# Fitting a helical minibinder to a STAS domain

The starting design is a 90-residue minibinder with four helices, set against a STAS domain-containing protein from Pseudomonadota.

Target sequence: MLNLPSTLTQDVAHDCLATLRSGLQAEPQTIVVDGASLQRFDSSALAVLLELRRECARIGKQFAVRSLPQRLRDLATLYGIDGLLTAA

Starting binder sequence: MSIEEALEILDKYYPEDEAGKALRKLKKKYPREKLIELAEEAKEDAEEQLEIAEEQRKKGKYIYSRDFMRLMRQAVKVIKALIEKLKEEQ

The predicted pose of the binder on its target:
Amino acid sequence: MLNLPSTLTQDVAHDCLATLRSGLQAEPQTIVVDGASLQRFDSSALAVLLELRRECARIGKQFAVRSLPQRLRDLATLYGIDGLLTAA
Amino acid sequence: MSIEEALEILDKYYPEDEAGKALRKLKKKYPREKLIELAEEAKEDAEEQLEIAEEQRKKGKYIYSRDFMRLMRQAVKVIKALIEKLKEEQ
């Protein structure tokens, strides 16, 4: 299981993605990204999640999310991508 | 559904159809005025990310795929249509 940090805004998104991406190989066949710690974010959090989803597909593993803040879910709904953030 | 499949759907639908879907989901949670505020904030966020992406690409810290950038551009159109629908109701 991979954990989102407490702050995931555009200024830290590149480093956050690099850290999470490096952890994908060690994960089981379903990779769960947990957002229970996430407090402060902008739409770059969605960019990170979608890049992780793409990477999971490329390595043949399934992607799911858990405990995302409701406001991040609402943002995903406004952007039309909530369906890409499959619940664990 | 892949991000590519989502983009194909958005390209085939008018922004009003996607605005209608978002409206139905979010009106259950937010009064009209709060939904307008949320939609305006989301639009501003998307516009800011589109502006920042150019600079991040030059610095080598770019994380946004071409598909994500297309999605953000379409999202701005959808959100504008949503805001118009909400303002027309009152």
């Amino acid at each position: 299981m991979l954990n989102l940090p407490s702050t995931l805004t555009q200024d830290v998104a590149h480093d956050c993605l690099a850290t999470l991406r490096s952890g994908l190989q060690a994960e089981p066949q379903t990779i769960v990204v947990d957002g229970a710690s996430l407090q402060r974010f902008d739409s770059s959090a969605l960019a990170v999640l979608l890049e992780l989803r793409r990477e999971c597909a490329r390595i043949g593993k399934q992607f799911a999310v858990r405990s995302l803040p409701q406001r991040l879910r609402d943002l995903a709904t406004l952007y039309g991508i909530d369906g890409l953030l499959t619940a664990a | 559904m892949s991000i590519e499949e989502a983009l194909e759907i958005l390209d085939k639908y008018y922004p009003e159809d996607e605005a209608g879907k978002a409206l139905r989901k979010l009106k259950k949670k937010y009064p009209r005025e709060k939904l307008i505020e949320l939609a305006e904030e989301a639009k501003e966020d998307a516009e800011e990310q589109l502006e920042i992406a150019e600079e991040q690409r030059k610095k080598g810290k770019y994380i946004y795929s071409r598909d994500f950038m297309r999605l953000m551009r379409q999202a701005v159109k959808v959100i504008k249509a949503l805001i118009e629908k909400l303002k027309e109701e009152q």

The binder's second, third and fourth helices cover a hydrophobic patch around target Leu78 and Tyr79. The loop before helix 4 reaches target Ala13, His14 and Leu17, while salt bridges engage target Arg54, Arg71 and Asp74. None of these binders was made or tested; all structures and binding effects are predictions.

## 1. What do Ser2→Tyr, Tyr30→Ser and Ile63→His do together?

Result: The modelled interface deteriorates sharply, so the starting sequence remains the working design.

All three positions lie in loops. Ser2 only grazes the target, but Tyr30 hydrogen-bonds to target Asp74, and Ile63 rests against target Ala13, His14 and Leu17. A short serine and a more polar histidine may disrupt those contacts, though the variant cannot be placed reliably enough to tell.

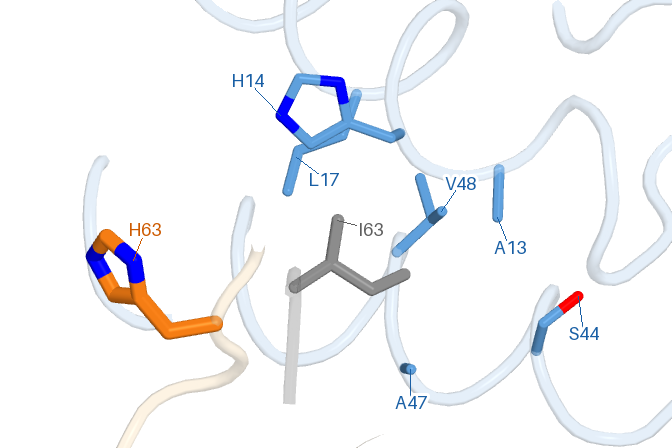
Ile63→His near target Ala13, His14 and Leu17, with the old side chain gray, the new one orange and target residues blue. The close-ups each come from a single predicted structure, whose polar contacts are dashed; some don't hold up in repeat predictions, and the text doesn't count them.

## 2. How do Glu4→Phe, Lys29→Arg and Phe68→Gln fare?

Result: They are predicted to weaken binding and are dropped.

Arg29 preserves the salt bridge to target Asp74, but Phe4 loses the one to target Arg54. On helix 4, polar Gln68 gives up phenylalanine's packing against target Leu46, Ala47 and Leu50. Either loss could matter.

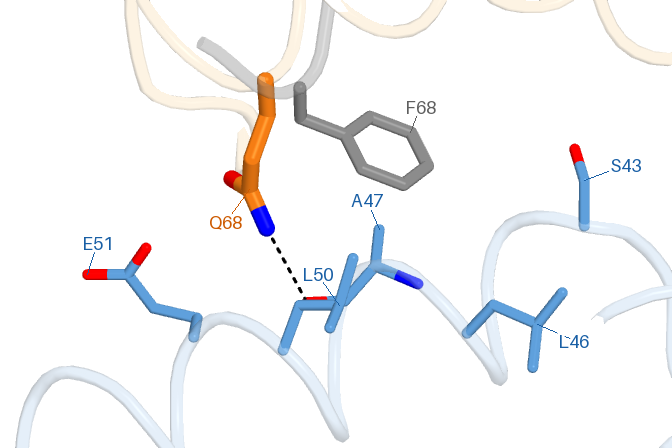
Phe68→Gln beside target Leu46, Ala47 and Leu50.

## 3. What happens with Ala39→Tyr in helix 3?

Result: The modelled interface deteriorates, and alanine stays.

Tyrosine presses against target Leu78, which alanine hardly reaches. Meanwhile, target Thr77 trades its contact with binder Lys25 for one with Ala22. These contacts do not clearly explain the setback.

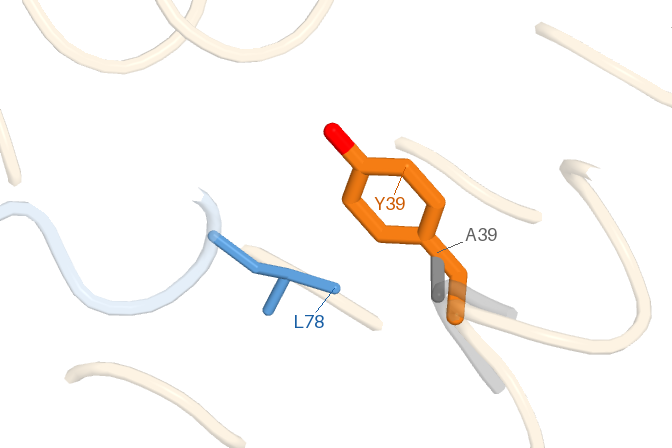
Ala39→Tyr beside target Leu78.

## 4. What does Ala22→Gly do in helix 2?

Result: This edit is predicted to strengthen binding and joins the working design.

Both residues merely brush target Thr77, and binder Lys25 stops packing there, so no new contact accounts for the gain. Removing the methyl group might let the helix settle more comfortably.

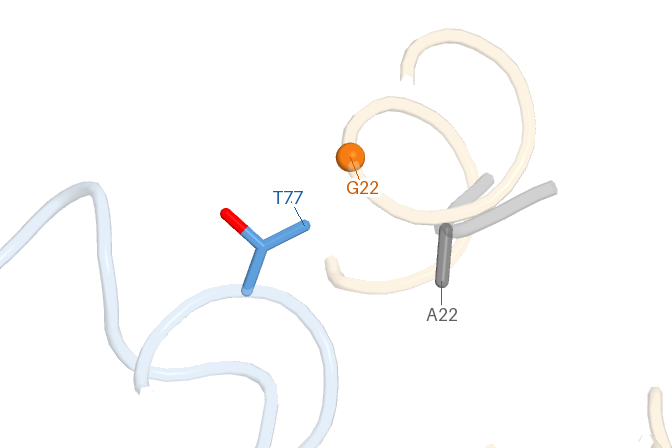
Ala22→Gly beside target Thr77.

## 5. What follows from Leu26→Ala, Lys43→Phe and Asp45→Glu?

Result: Predicted binding weakens greatly, and none is kept.

In the working design, Leu26 on helix 2 lies against target Asp74, Thr77 and Leu78. On helix 3, Asp45 hydrogen-bonds to target Ser43, while binder Lys43 has no lasting partner. The variant has no dependable placement; trimming the leucine or lengthening the aspartate could be responsible.

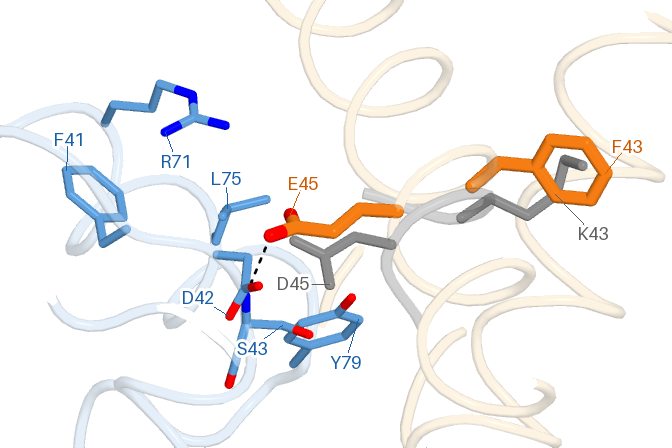
Asp45→Glu and Lys43→Phe, with target Asp42, Ser43, Arg71 and Tyr79.

## 6. How does the interface respond to Glu41→Phe, Ile63→Val and Phe68→Met?

Result: The modelled interface improves, and all three enter the working design.

On helix 3, Glu41 only skims target Arg71, whereas Phe41 packs against both Arg71 and Leu75. Val63 keeps isoleucine's partners and adds target Ala47. Flexible Met68 touches target Leu46 and Ala47 in place of Ala47 and Leu50. Elsewhere, binder Lys25 gains a salt bridge to target Asp82, though binder Leu71 leaves target Ile81. Better nonpolar fit is plausible, but no single edit can take the credit.

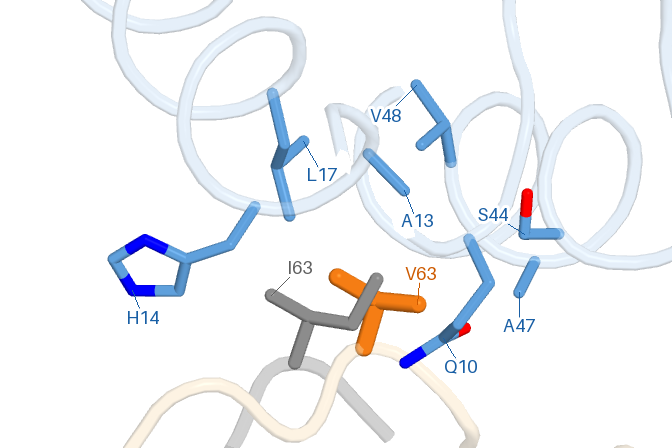
Ile63→Val among target Ala13, His14, Leu17 and Ala47.

## 7. What is the effect of Ala19→Ile in helix 2?

Result: Binding is predicted to strengthen, so Ile19 is carried forward.

Alanine scarcely reaches target Leu78, while isoleucine meets both Leu78 and Tyr79. Binder Met68 and Leu71 also close onto that tyrosine. Fuller coverage of the hydrophobic patch seems to outweigh losing binder Ala42's backbone hydrogen bond to it and Met68's contact with target Ala47.

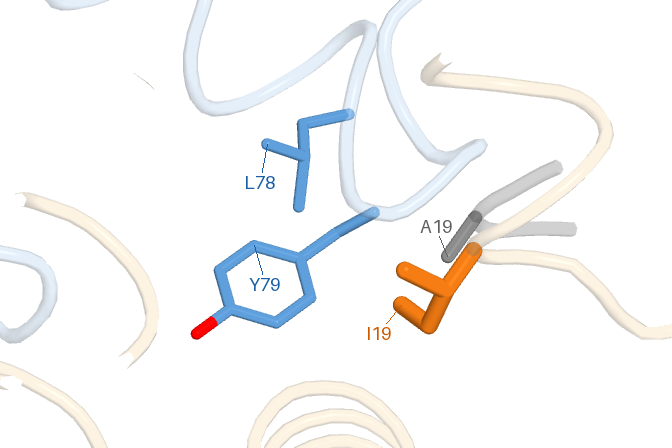
Ala19→Ile beside target Leu78 and Tyr79.

## 8. What comes of Gly22→Pro, Lys34→Phe and Met68→Arg?

Result: The modelled interface deteriorates severely, and the working design stands.

Replacing Lys34 on helix 3 removes a positive charge near target Arg71. However, proline may distort helix 2, and arginine brings charge to where Met68 meets target Leu46 and Tyr79. With no trustworthy bound arrangement for the variant, these remain possibilities.

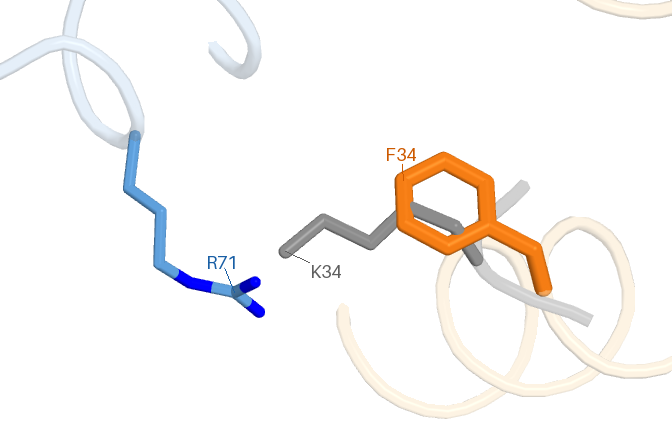
Lys34→Phe near target Arg71, with the variant superimposed on the earlier design's pose.

## 9. Does Tyr64→Phe change the picture?

Result: Predicted binding is essentially unchanged, and Tyr64 is retained.

Either ring at this loop position sits against target Ser43, Ser44 and Ala47. Removing the hydroxyl costs hydrogen bonds to Ser43 and the Ser44 backbone, but binder Gln49 picks one up with Ser43. The ring may matter most, or the new bond may compensate.

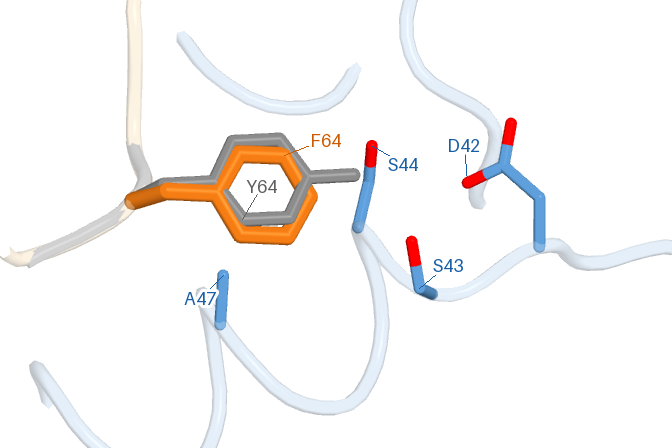
Tyr64→Phe beside target Ser43, Ser44 and Ala47.

## 10. Where do Glu18→Pro, Ile19→Leu and Phe41→Glu lead?

Result: The combination is predicted to weaken binding and is set aside.

Position 18 on helix 2 stays at the fringe of the interface. Leu19 holds target Leu78 but misses Tyr79, and Glu41 exchanges packing against target Leu75 for a salt bridge with Arg71. The charge pair may not repay the lost hydrophobic contact, although proline could also contribute.

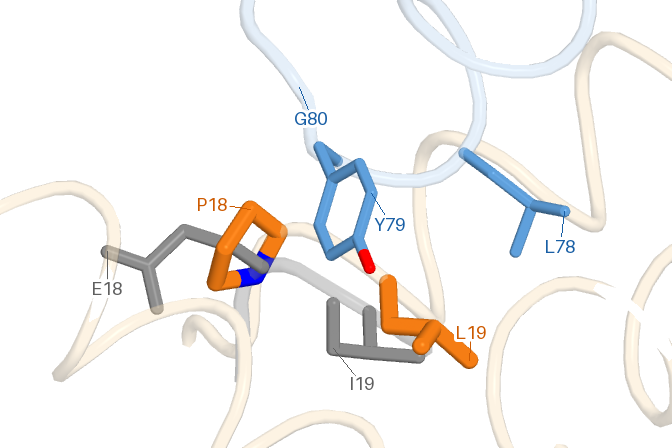
Ile19→Leu and Glu18→Pro near target Leu78, Tyr79 and Gly80.

## 11. How do the loop edits Lys61→Ser, Tyr64→Ser and Ser65→Arg play out?

Result: The modelled interface deteriorates markedly, so the loop stays as it is.

Lys61 leans on target His14, and Tyr64 covers target Ser43, Ser44 and Ala47. Neither replacement serine keeps a stable contact, and Arg65 only grazes target Glu51. Binder Gly60 also loses its backbone hydrogen bond to His14, suggesting that the loop loosens.

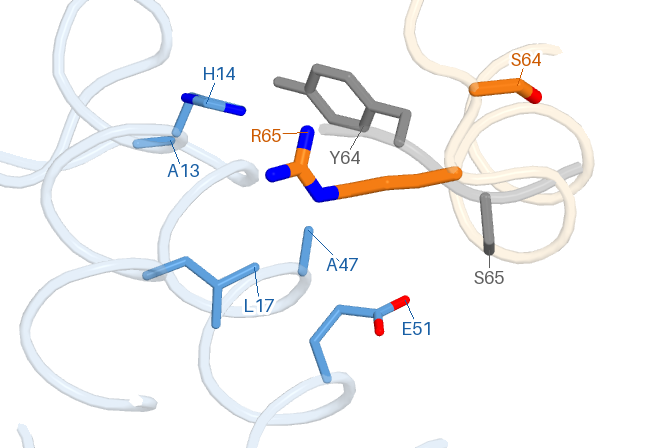
Tyr64→Ser and Ser65→Arg near target His14, Ala47 and Glu51, with the old binder overlaid on the new pose.

## 12. What about Gly22→Phe?

Result: A large weakening of binding is predicted, and glycine remains.

Despite its size, phenylalanine only brushes target Thr77 and Leu78, as glycine does. Binder Ile19 loses target Leu78 and Tyr79, while new contacts appear at binder Met1 and Ala46. Since glycine also outperforms alanine, bulk here probably holds helix 2 away from the patch.

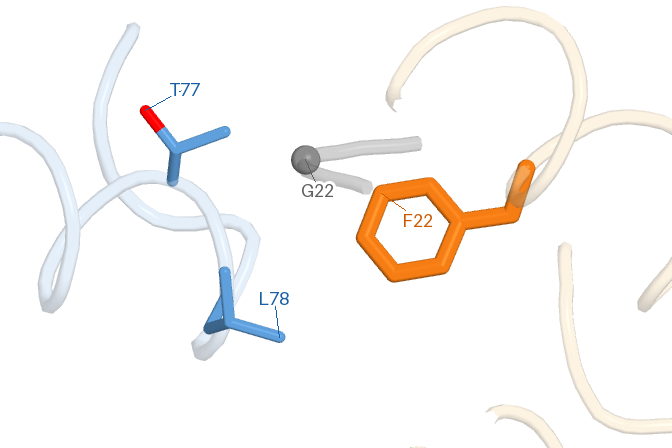
Gly22→Phe near target Thr77 and Leu78, with the old binder overlaid on the new pose.

## 13. What happens with Leu38→Ile, Val63→Ser and Leu71→Glu?

Result: The modelled interface deteriorates badly, and the edits are discarded.

The binder shifts, with position 38 on helix 3 moving from target Arg71 to Asp74. Ser63 loses valine's hold on target Ala13, His14 and Ala47, and Glu71 on helix 4 loses leucine's contact with target Tyr79. Polar groups likely suit these packing sites poorly, but their effects cannot be separated.

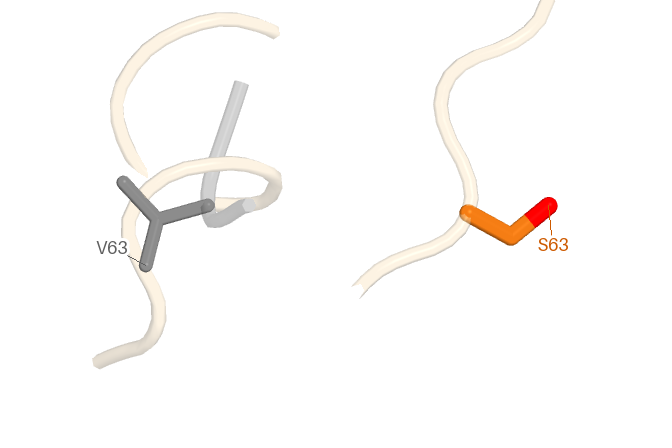
Val63→Ser, with the old binder overlaid on the new pose and no target residue near enough to draw.

## 14. How does Asp45→Ala affect the design?

Result: It is predicted to weaken binding greatly, so Asp45 stays.

Aspartate sits near the like charge of target Asp42, yet hydrogen-bonds to both the side chain and backbone of target Ser43. Alanine removes the repulsion and the bonds together. Those bonds appear to be worth much more than the charge penalty.

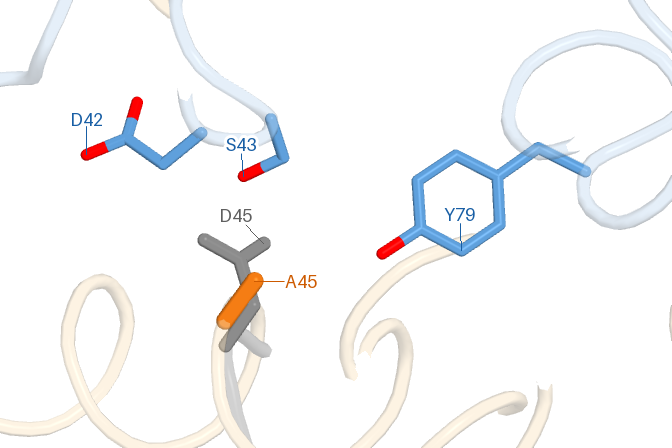
Asp45→Ala beside target Asp42, Ser43 and Tyr79.

## 15. What does Met68→Tyr do in helix 4?

Result: The modelled interface deteriorates steeply, and the edit is dropped.

Tyrosine keeps methionine's contacts with target Leu46 and Tyr79, adds Ala47 and Leu50, and hydrogen-bonds to the Ser43 backbone. However, binder Ala42, Val63 and Met72 lose target Leu78, Ala47 and Tyr79, respectively. The rigid ring may gain locally at the expense of the surrounding fit.

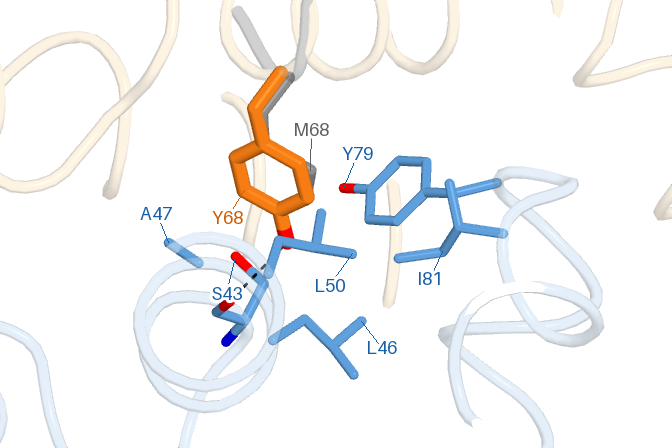
Met68→Tyr among target Ser43, Leu46, Ala47, Leu50 and Tyr79.

## 16. How does Met68→Ser compare?

Result: Predicted binding weakens substantially, leaving methionine in place.

Serine makes no lasting contact where methionine spans target Leu46 and Tyr79. It is probably too short and polar to fill that space.

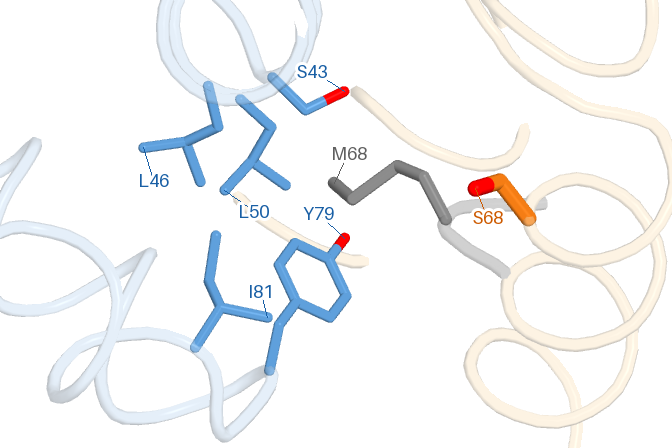
Met68→Ser with target Leu46, Leu50 and Tyr79.

## What this target wants from a binder

The best design carries Ala19→Ile, Ala22→Gly, Glu41→Phe, Ile63→Val and Phe68→Met. Its interface is modelled with confidence and is predicted to be far better than the starting one.

Final binder sequence: MSIEEALEILDKYYPEDEIGKGLRKLKKKYPREKLIELAEFAKEDAEEQLEIAEEQRKKGKYVYSRDMMRLMRQAVKVIKALIEKLKEEQ

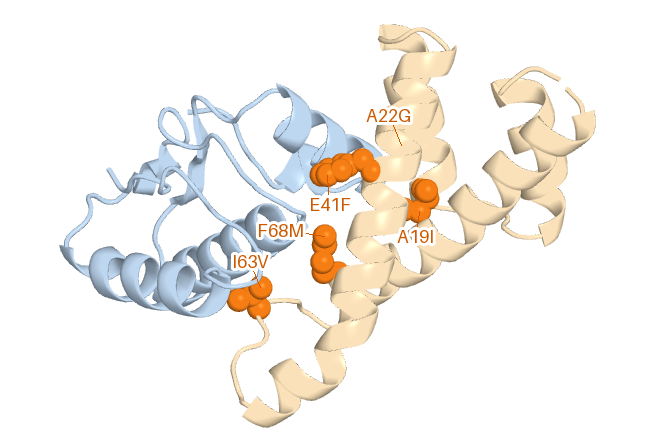
The final complex, with the target pale blue, the binder pale orange and side chains that differ from the start as orange spheres.

The predictions favor hydrophobic cover over target Leu78 and Tyr79, supplied by binder Ile19, Leu26, Ala42 and the helix 4 face of Met68, Leu71, Met72, Ala75 and Ile79. Size matters: binder position 19 does better with isoleucine than alanine, 22 does best with glycine, and 68 prefers flexible, nonpolar methionine to tyrosine or serine.

Around that core, they favor binder Asp45 hydrogen-bonding to target Ser43 and an aromatic ring at binder position 64. Nonpolar Val63 near target Ala13 and Phe41 against target Leu75 also look useful, though that evidence comes from combined edits.

The models argue against bulk at binder positions 22 and 39, polar replacements at hydrophobic contacts, and sacrificing hydrogen bonds to relieve a nearby like charge. An added contact is expected to help only if the rest of the interface still fits.